Scientist: The target is a STAS/SEC14 domain-containing protein from Fulvivirga, possibly just one domain of it, and the design is a 64-residue minibinder.

Target: MKELLKLTKAGSKSPYLVFHLIDNDTLLFNWNGFLDVDNIIKVHEQSLELIKKHKIVNLIEDVRKFSGPFSKANDWFINTYTPSIIKLGVKKTAVILNDNVFTELSVTDLKENPEFKKMGLLYRVFGSMEDATEWIREDSKQTV

Starting binder: MNLADHPDGVMFRAGDRPPLAVMYKDSDGRVVLEFIPGREQTLTDDEIADVLADMADAAAYLRR

Here is the predicted structure of the unmutated complex.
């Protein structure tokens, strides 16, 4: 695991997001605390350069320490981010959740959106980093 | 309270510990900061700074 970029905000001592490279082909978003929707969008735009540079095939969004919510970004995720990462070669996205109802609602809203579902990105939710990385490392887990 | 009725709500935690507070907008449009009973904890100076910064940003977001 290699740290690529650490993002901080005024007043905080801990970063709100750290990007890590895993297995030379997987980008980890390690979230901590709160970030508003406009800045969530901006940092995802920044991730596109990392995805291109490192030829990323998989994303892991670890939102277990994220304060929520982000459902207001979901239209942007559908209309802009998902097409962009597919074009860059991303095949899988894993999301790691905990018991935060606001984060869970945001993920469910995106995951169950019909426009998102038809885009062909493999998108799955996990309760642990171990389960997420196991799925990422498998050749394929096709849903029938 | 039913947190699912407040989809823009925010949970705050220090480190890996369970949430200590929630913030949401009530039915009257007021921003509510609710501390969770039984979750009182000692925070380091760095944890205080992180939680306070997150609360300030969340309050500004909810008032939009």
């Amino acid at each position: 695991m290699k740290e690529l970029l650490k993002l901080t905000k005024a007043g905080s001592k801990s970063p709100y997001l750290v990007f890590h490279l895993i297995d030379n082909d997987t980008l980890l978003f390690n979230w901590n605390g709160f970030l508003d929707v406009d800045n969530i969008i901006k940092v995802h735009e920044q991730s596109l350069e990392l995805i291109k540079k490192h030829k990323i095939v998989n994303l892991i969004e670890d939102v277990r320490k994220f304060s929520g919510p982000f459902s207001k970004a979901n239209d942007w995720f559908i209309n802009t981010y998902t097409p962009s990462i597919i074009k860059l070669g991303v095949k899988k996205t894993a999301v790691i959740l905990n018991d935060n109802v606001f984060t869970e609602l945001s993920v469910t809203d995106l995951k169950e959106n019909p426009e998102f579902k038809k885009m062909g990105l493999l998108y799955r939710v996990f309760g642990s980093m171990e389960d997420a990385t196991e799925w990422i490392r498998e050749d394929s887990k096709q849903t029938v | 309270m039913n947190l699912a009725d407040h989809p823009d709500g925010v949970m705050f935690r220090a480190g890996d510990r369970p949430p200590l507070a929630v913030m949401y907008k009530d039915s009257d449009g007021r921003v509510v900061l609710e501390f969770i009973p039984g979750r009182e904890q000692t925070l380091t100076d760095d944890e205080i700074a992180d939680v306070l910064a997150d609360m300030a940003d969340a309050a500004a977001y909810l008032r939009r």

What is the site like?

Colleague: It is mostly loops. The target offers a stretch from K9 to S14, another around F34, a segment from K65 to K72, and a patch around N100 and F102. The binder meets them mainly with its first strand and its helix. All structures here are modelled, so every effect on binding is a prediction rather than a measurement.

Scientist: The first step is A53I in the binder. How would you characterise its effect?

Colleague: Binding is predicted to improve. In the binder's helix, A53 only grazes the target's K9 to S12 loop, whereas isoleucine rests against G11 and S12. The larger hydrophobic side chain probably fills space that alanine leaves open, although a few contacts elsewhere drop away. This becomes the parent sequence, the best so far and the basis for further substitutions.

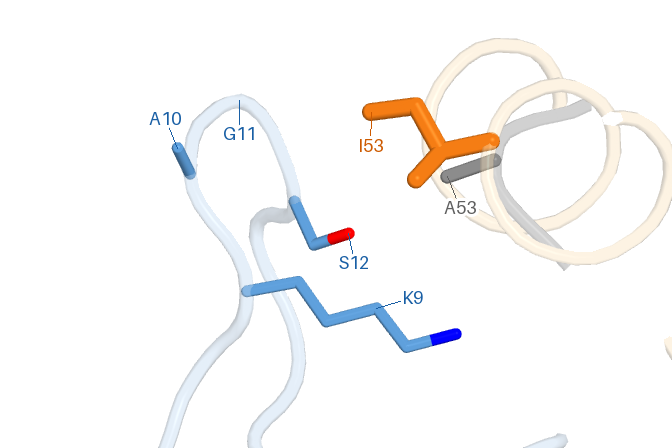
A53I beside target residues K9 to S12, with the old side chain gray, the new one orange and the target's residues blue. Each close-up shows one of several predicted models, with close polar atoms joined by dashes; the discussion ignores those that don't recur across predictions.

Scientist: Does A60E weaken or strengthen the grip?

Colleague: Neither, the predicted grip is essentially unchanged. This helix position makes no lasting target contact as alanine or glutamate, so the added charge has no evident partner. The parent sequence keeps A60.

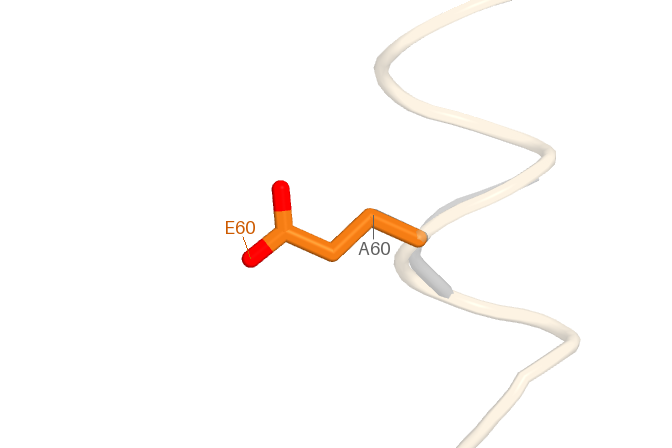
A60E, with no target residue near enough to draw.

Scientist: Is H6Y harmful or helpful?

Colleague: Neither, going by the models. Histidine and tyrosine in this binder loop both just brush the target's F102, and the substitution is not adopted at this step.

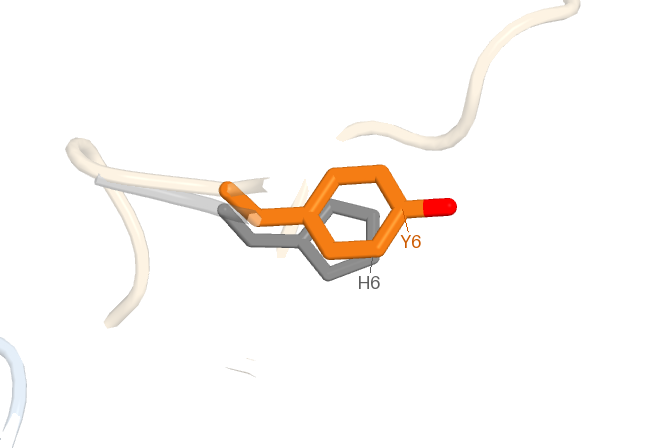
H6Y, with no target residue in drawing range.

Scientist: Briefly, A14V/D28S and binding?

Colleague: The pair improves predicted binding. Both positions lie in binder loops, and neither holds a target contact before or after. The binder's R13 also stops leaning on the target's K65. The contacts don't explain the gain, and neither substitution can be credited alone. Both join the parent sequence.

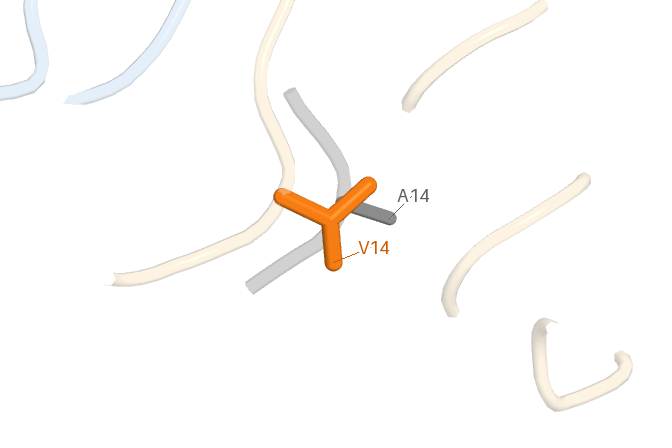
A14V, with no target residue close enough to show.

Scientist: Is M11K/I53L likely to strengthen binding?

Colleague: No, it is predicted to weaken it greatly. The binder's M11, on the first strand, hydrogen-bonds through its backbone to the target's S67 and lays its side chain against N100 and F102. Lysine keeps the backbone bonds but loses that packing, and its charge may be unwelcome near an aromatic ring. Meanwhile, leucine at 53 trades the target's G11 for K9. Either substitution could contribute, and both are dropped.

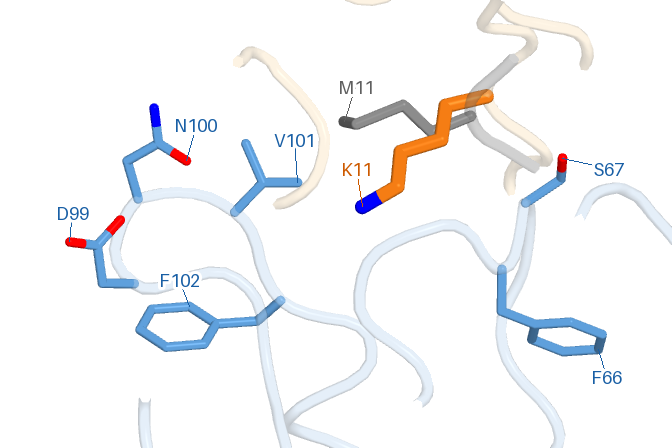
M11K among target residues including S67, N100 and F102.

Scientist: What effect does K25Q have?

Colleague: Predicted binding is about the same. Neither side chain reaches the target consistently from the binder's second strand. The binder's Y61 picks up a contact with the target's P69, to no apparent benefit, and K25 stays.

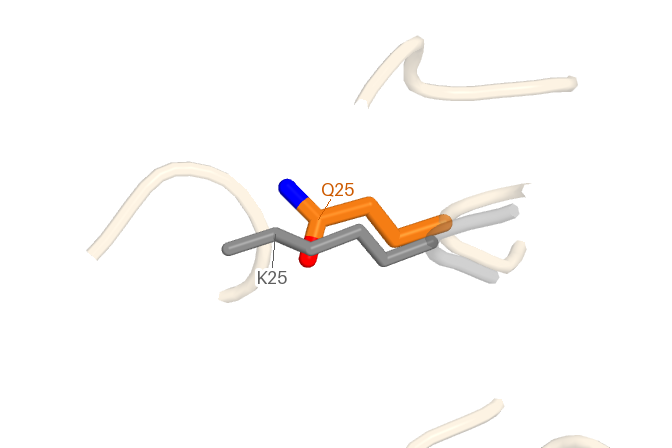
K25Q, with no target residue nearby to draw.

Scientist: Does D54E loosen or tighten the hold?

Colleague: It loosens the modelled hold considerably. From the binder's helix, D54 forms a salt bridge with the target's K9, hydrogen-bonds to the backbone of F34 and packs against that residue. Glutamate does all of this and touches G33 too. However, the binder's D50 loses its packing on the target's K13 and its bond to the S14 backbone. My inference is that the extra methylene disturbs how the helix sits, so matching the charge is not enough. D54 is retained.

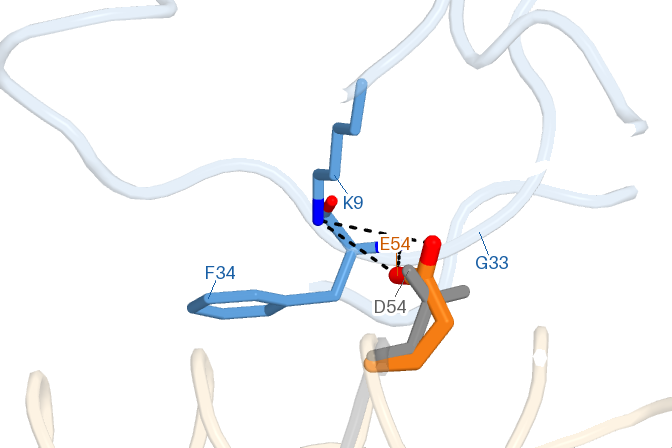
D54E with the target's K9, G33 and F34.

Scientist: Is D46E/D50E helpful or harmful?

Colleague: Harmful, in the predictions. The binder's D46 rests on the target's K13, which glutamate scarcely reaches. Further along the helix, D50 hydrogen-bonds to the backbones of the target's K13 and S14, and to the S14 side chain. Glutamate keeps the K13 bond and adds one to S12, but gives up those to S14. Short side chains may fit this loop better, though the two effects can't be separated. Both aspartates stay.

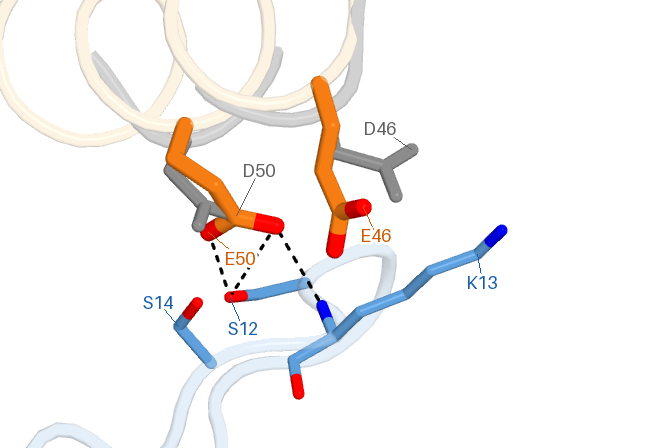
D50E and D46E beside the target's S12, K13 and S14.

Scientist: In short, H6Y/R63K and binding?

Colleague: No real effect is expected. The binder's tyrosine again only skims the target's F102, and position 63, late in the helix, has no persistent contact as arginine or lysine. The parent sequence is unchanged.

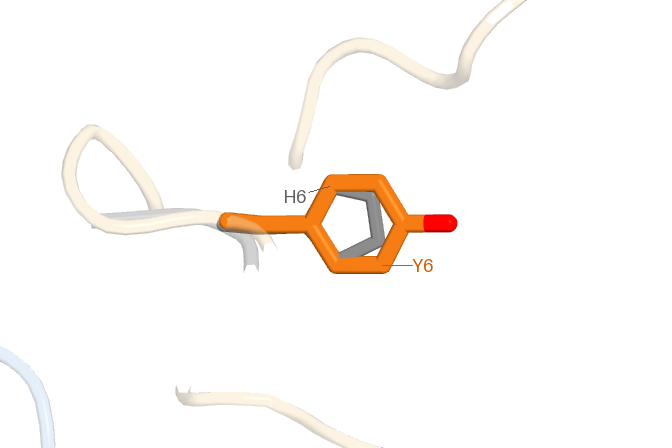
H6Y from the H6Y/R63K step, with no target residue close enough to draw.

Scientist: Is H6Y/V51I/R64K likely to strengthen binding?

Colleague: Yes, that is the prediction. The binder's Y6 remains marginal, and helix position 51 has no steady target contact either way. At the binder's tail, lysine gives up arginine's salt bridge with the target's D36, a bridge that comes and goes between models. The binder's Y61 gains packing on the target's P69, but that also happens with K25Q, so the contacts offer no clear explanation. H6Y is neutral alone, which points toward the other substitutions or the combination. All three enter the parent sequence.

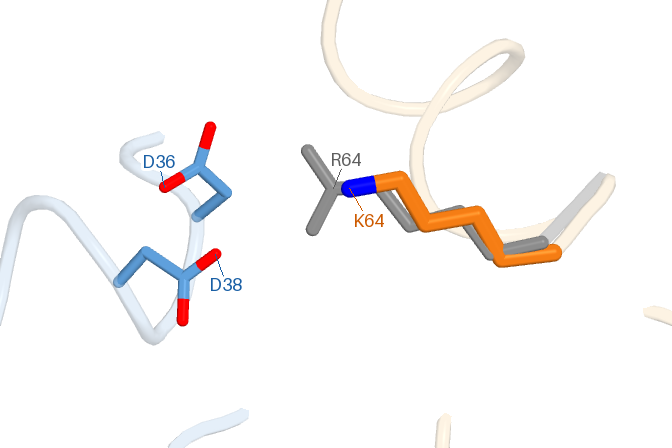
R64K with the target's D36 and D38.

Scientist: How would you describe the effect of Y6F?

Colleague: Binding is unaltered in the prediction. Without the hydroxyl, the binder's ring still makes only glancing contact with the target's F102. This loop position seems indifferent among the rings tried, and Y6 remains.

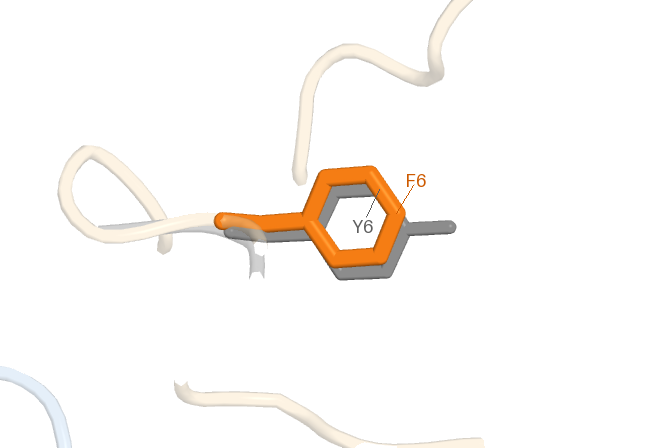
Y6F, with no target residue within drawing distance.

Scientist: Does L3F/I53T weaken or strengthen the grip?

Colleague: It weakens the predicted grip. Near the binder's N-terminus, L3 lies against the target's V101 and F102, while phenylalanine keeps only F102. Threonine at 53 gains a hydrogen bond to the target's G11 backbone but no longer packs on S12. The bond may not repay the lost nonpolar contact, though the cost could come from either position. Neither substitution is kept.

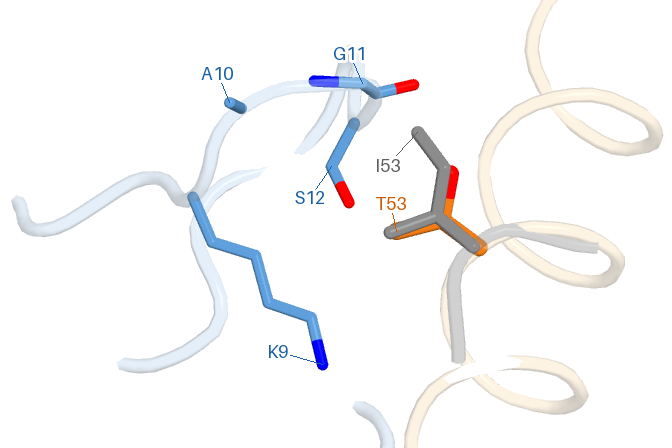
I53T beside the target's K9 to S12.

Scientist: Is D57F harmful or helpful?

Colleague: Very harmful, the models suggest. In the binder's helix, D57 pairs with the target's K9 and touches F34. Phenylalanine packs on both but cannot form the salt bridge. The binder's D54 also loses its bond to the target's F34 backbone, and D50 its bond to the S14 backbone. A bulky ring in place of the charge seems to unsettle the neighbouring polar network, so D57 stays.

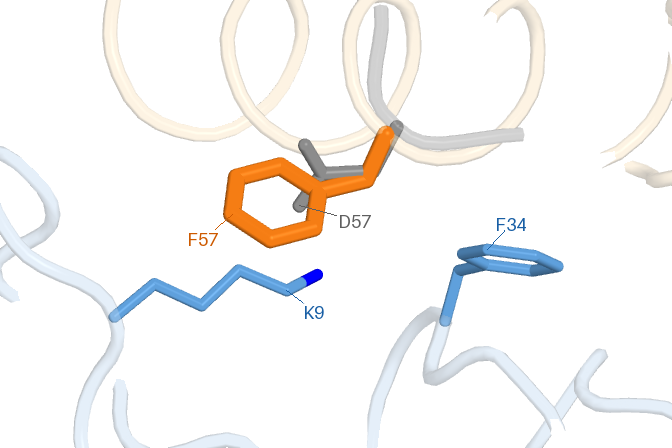
D57F with the target's K9 and F34.

Scientist: Briefly, M11N and binding?

Colleague: It severely impairs predicted binding. Asparagine preserves the strand's backbone bonds to the target's S67, still touches N100 and F102, and even adds a hydrogen bond to N100. The contacts alone therefore don't account for the loss. Plausibly, a short amide is costly to shield from water and covers F102 less well than methionine. The parent sequence keeps M11.

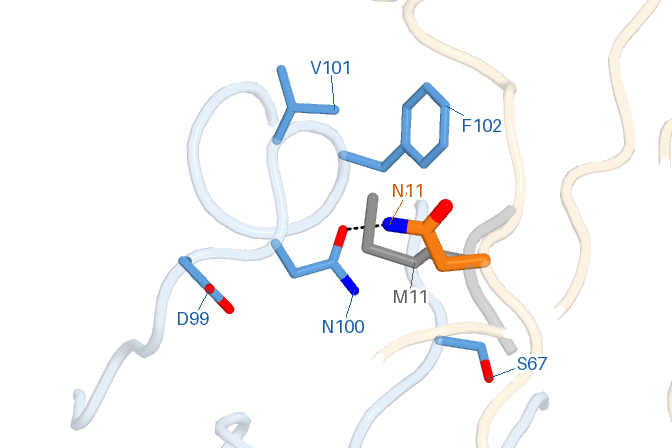
M11N with the target's S67 and D99 to F102.

Scientist: Is G9A/I53E likely to strengthen binding?

Colleague: No, the prediction is weaker binding. The binder's G9 sits in a loop that skims the target's S67, G68, P69 and F102. Alanine retains only faint contact with S67 and P69, and the binder's M11 slips off the target's N100. Glutamate at 53 replaces packing on the target's G11 and S12 with a hydrogen bond to S12. A shifted loop or the lost packing could be responsible, and both substitutions are discarded.

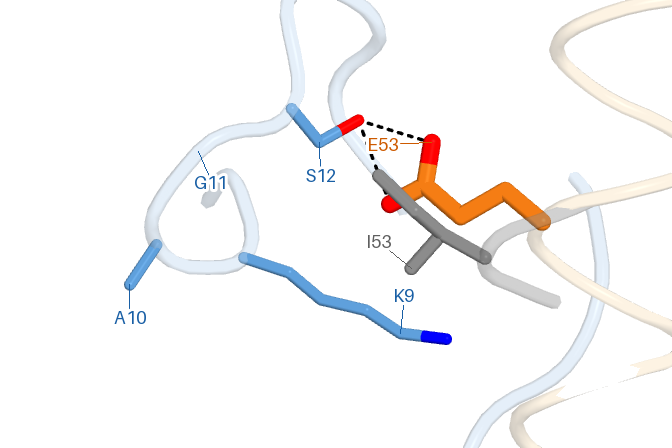
I53E next to target residues K9, A10, G11 and S12.

Scientist: What does I53L/Y61M do to binding?

Colleague: Binding is expected to suffer. Leucine at 53 contacts the target's K9 instead of G11 and S12, and the binder's D50 loses its hold on the target's K13. Near the helix end, Y61 covers the target's F34, V37 and P69, while methionine exchanges V37 for D36. A broad ring may suit that nonpolar surface better, but neither substitution is tested alone. The parent sequence stands.

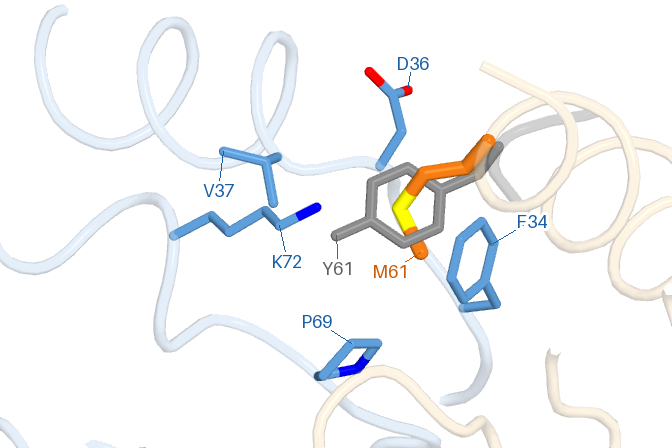
Y61M among target residues including F34, D36, V37 and P69.

Scientist: Does M11I tighten or loosen the hold?

Colleague: It loosens it, according to the models. Isoleucine keeps the backbone bonds to the target's S67 and the packing on F102, but misses N100. Together with the lysine and asparagine results, this suggests the position needs both methionine's nonpolar character and its flexible reach. M11 stays.

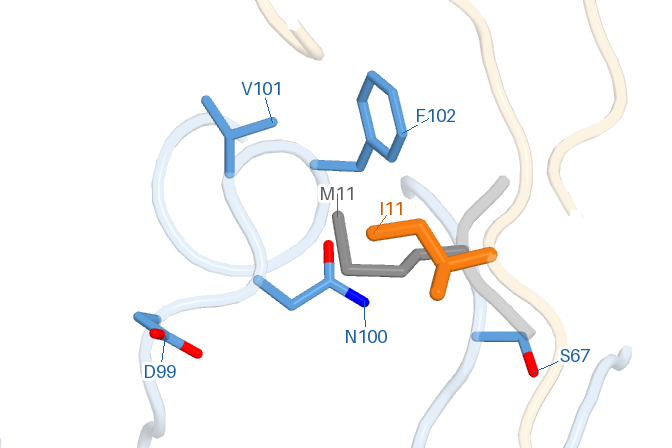
M11I with target residues including S67, N100 and F102.

Scientist: Is D8Q harmful or helpful?

Colleague: Helpful, as predicted. In the loop before the binder's first strand, D8 forms a salt bridge with the target's K72. Glutamine gives that up, but packs against P69 and K72 and hydrogen-bonds to S71. An exposed salt bridge is often worth little, and the longer neutral side chain probably fits this surface more closely. Q8 goes into the parent sequence.

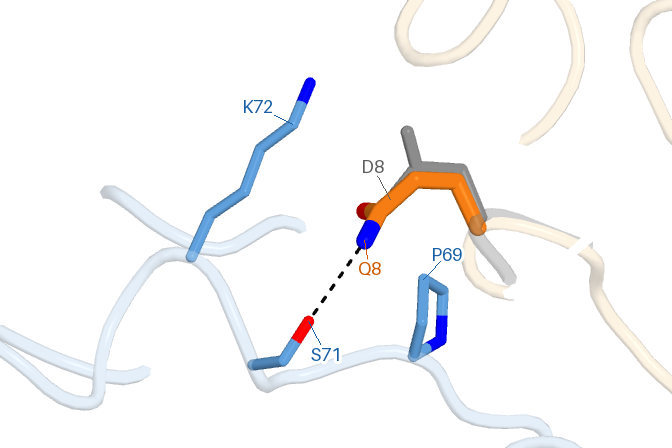
D8Q with the target's P69, S71 and K72.

Scientist: A4V/D50M and binding?

Colleague: Predicted binding drops sharply. Loop position 4 in the binder is peripheral: alanine grazes the target's V101 and L105, valine only V101. Methionine at 50 merely rests on the target's S14, losing all of aspartate's hydrogen bonds to K13 and S14. That is the likelier cause, though it isn't isolated. Neither substitution is carried forward.

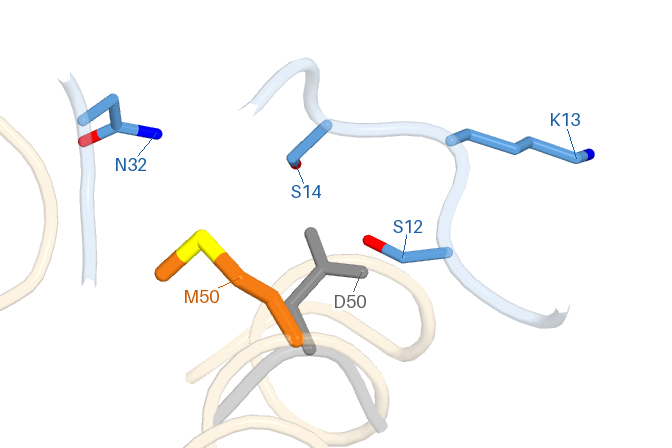
D50M with the target's S12, K13, S14 and N32.

Scientist: Which design comes out best overall?

Colleague: The one carrying H6Y/D8Q/A14V/D28S/V51I/A53I/R64K. It is predicted to bind far better than the starting design, and its interface is modelled with confidence.

Final binder: MNLADYPQGVMFRVGDRPPLAVMYKDSSGRVVLEFIPGREQTLTDDEIADILIDMADAAAYLRK

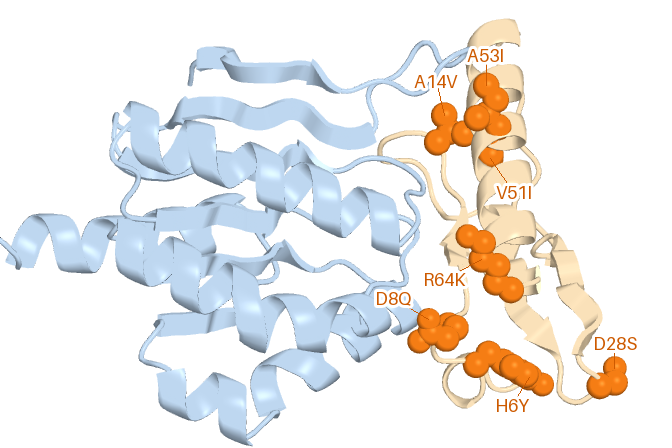
The whole final complex, with the target pale blue, the binder pale orange and the side chains that differ from the start as orange spheres.

Scientist: So what does this target want from a binder?

Colleague: The predictions favor a helix with aspartates at 50, 54 and 57. The first hydrogen-bonds to the target's K13 and S14, and the other two pair with K9 and lie against F34. Among them, isoleucine at 53 covers the target's G11 and S12. The binder's V10, A58 and Y61 also surround the target's F34, though their individual worth is untested.

On the strand, the models favor backbone bonding to the target's S67, with methionine at 11 reaching N100 and F102. The binder's L3 and V22 also contact that phenylalanine. In the preceding loop, glutamine at 8 is preferred to aspartate against the target's P69, S71 and K72.

The predictions argue against lengthening the helix aspartates or swapping them for hydrophobic residues, and against polar or branched replacements for M11. An added hydrogen bond or an unchanged charge is no guarantee of better predicted binding, since this site appears sensitive to side-chain length and shape.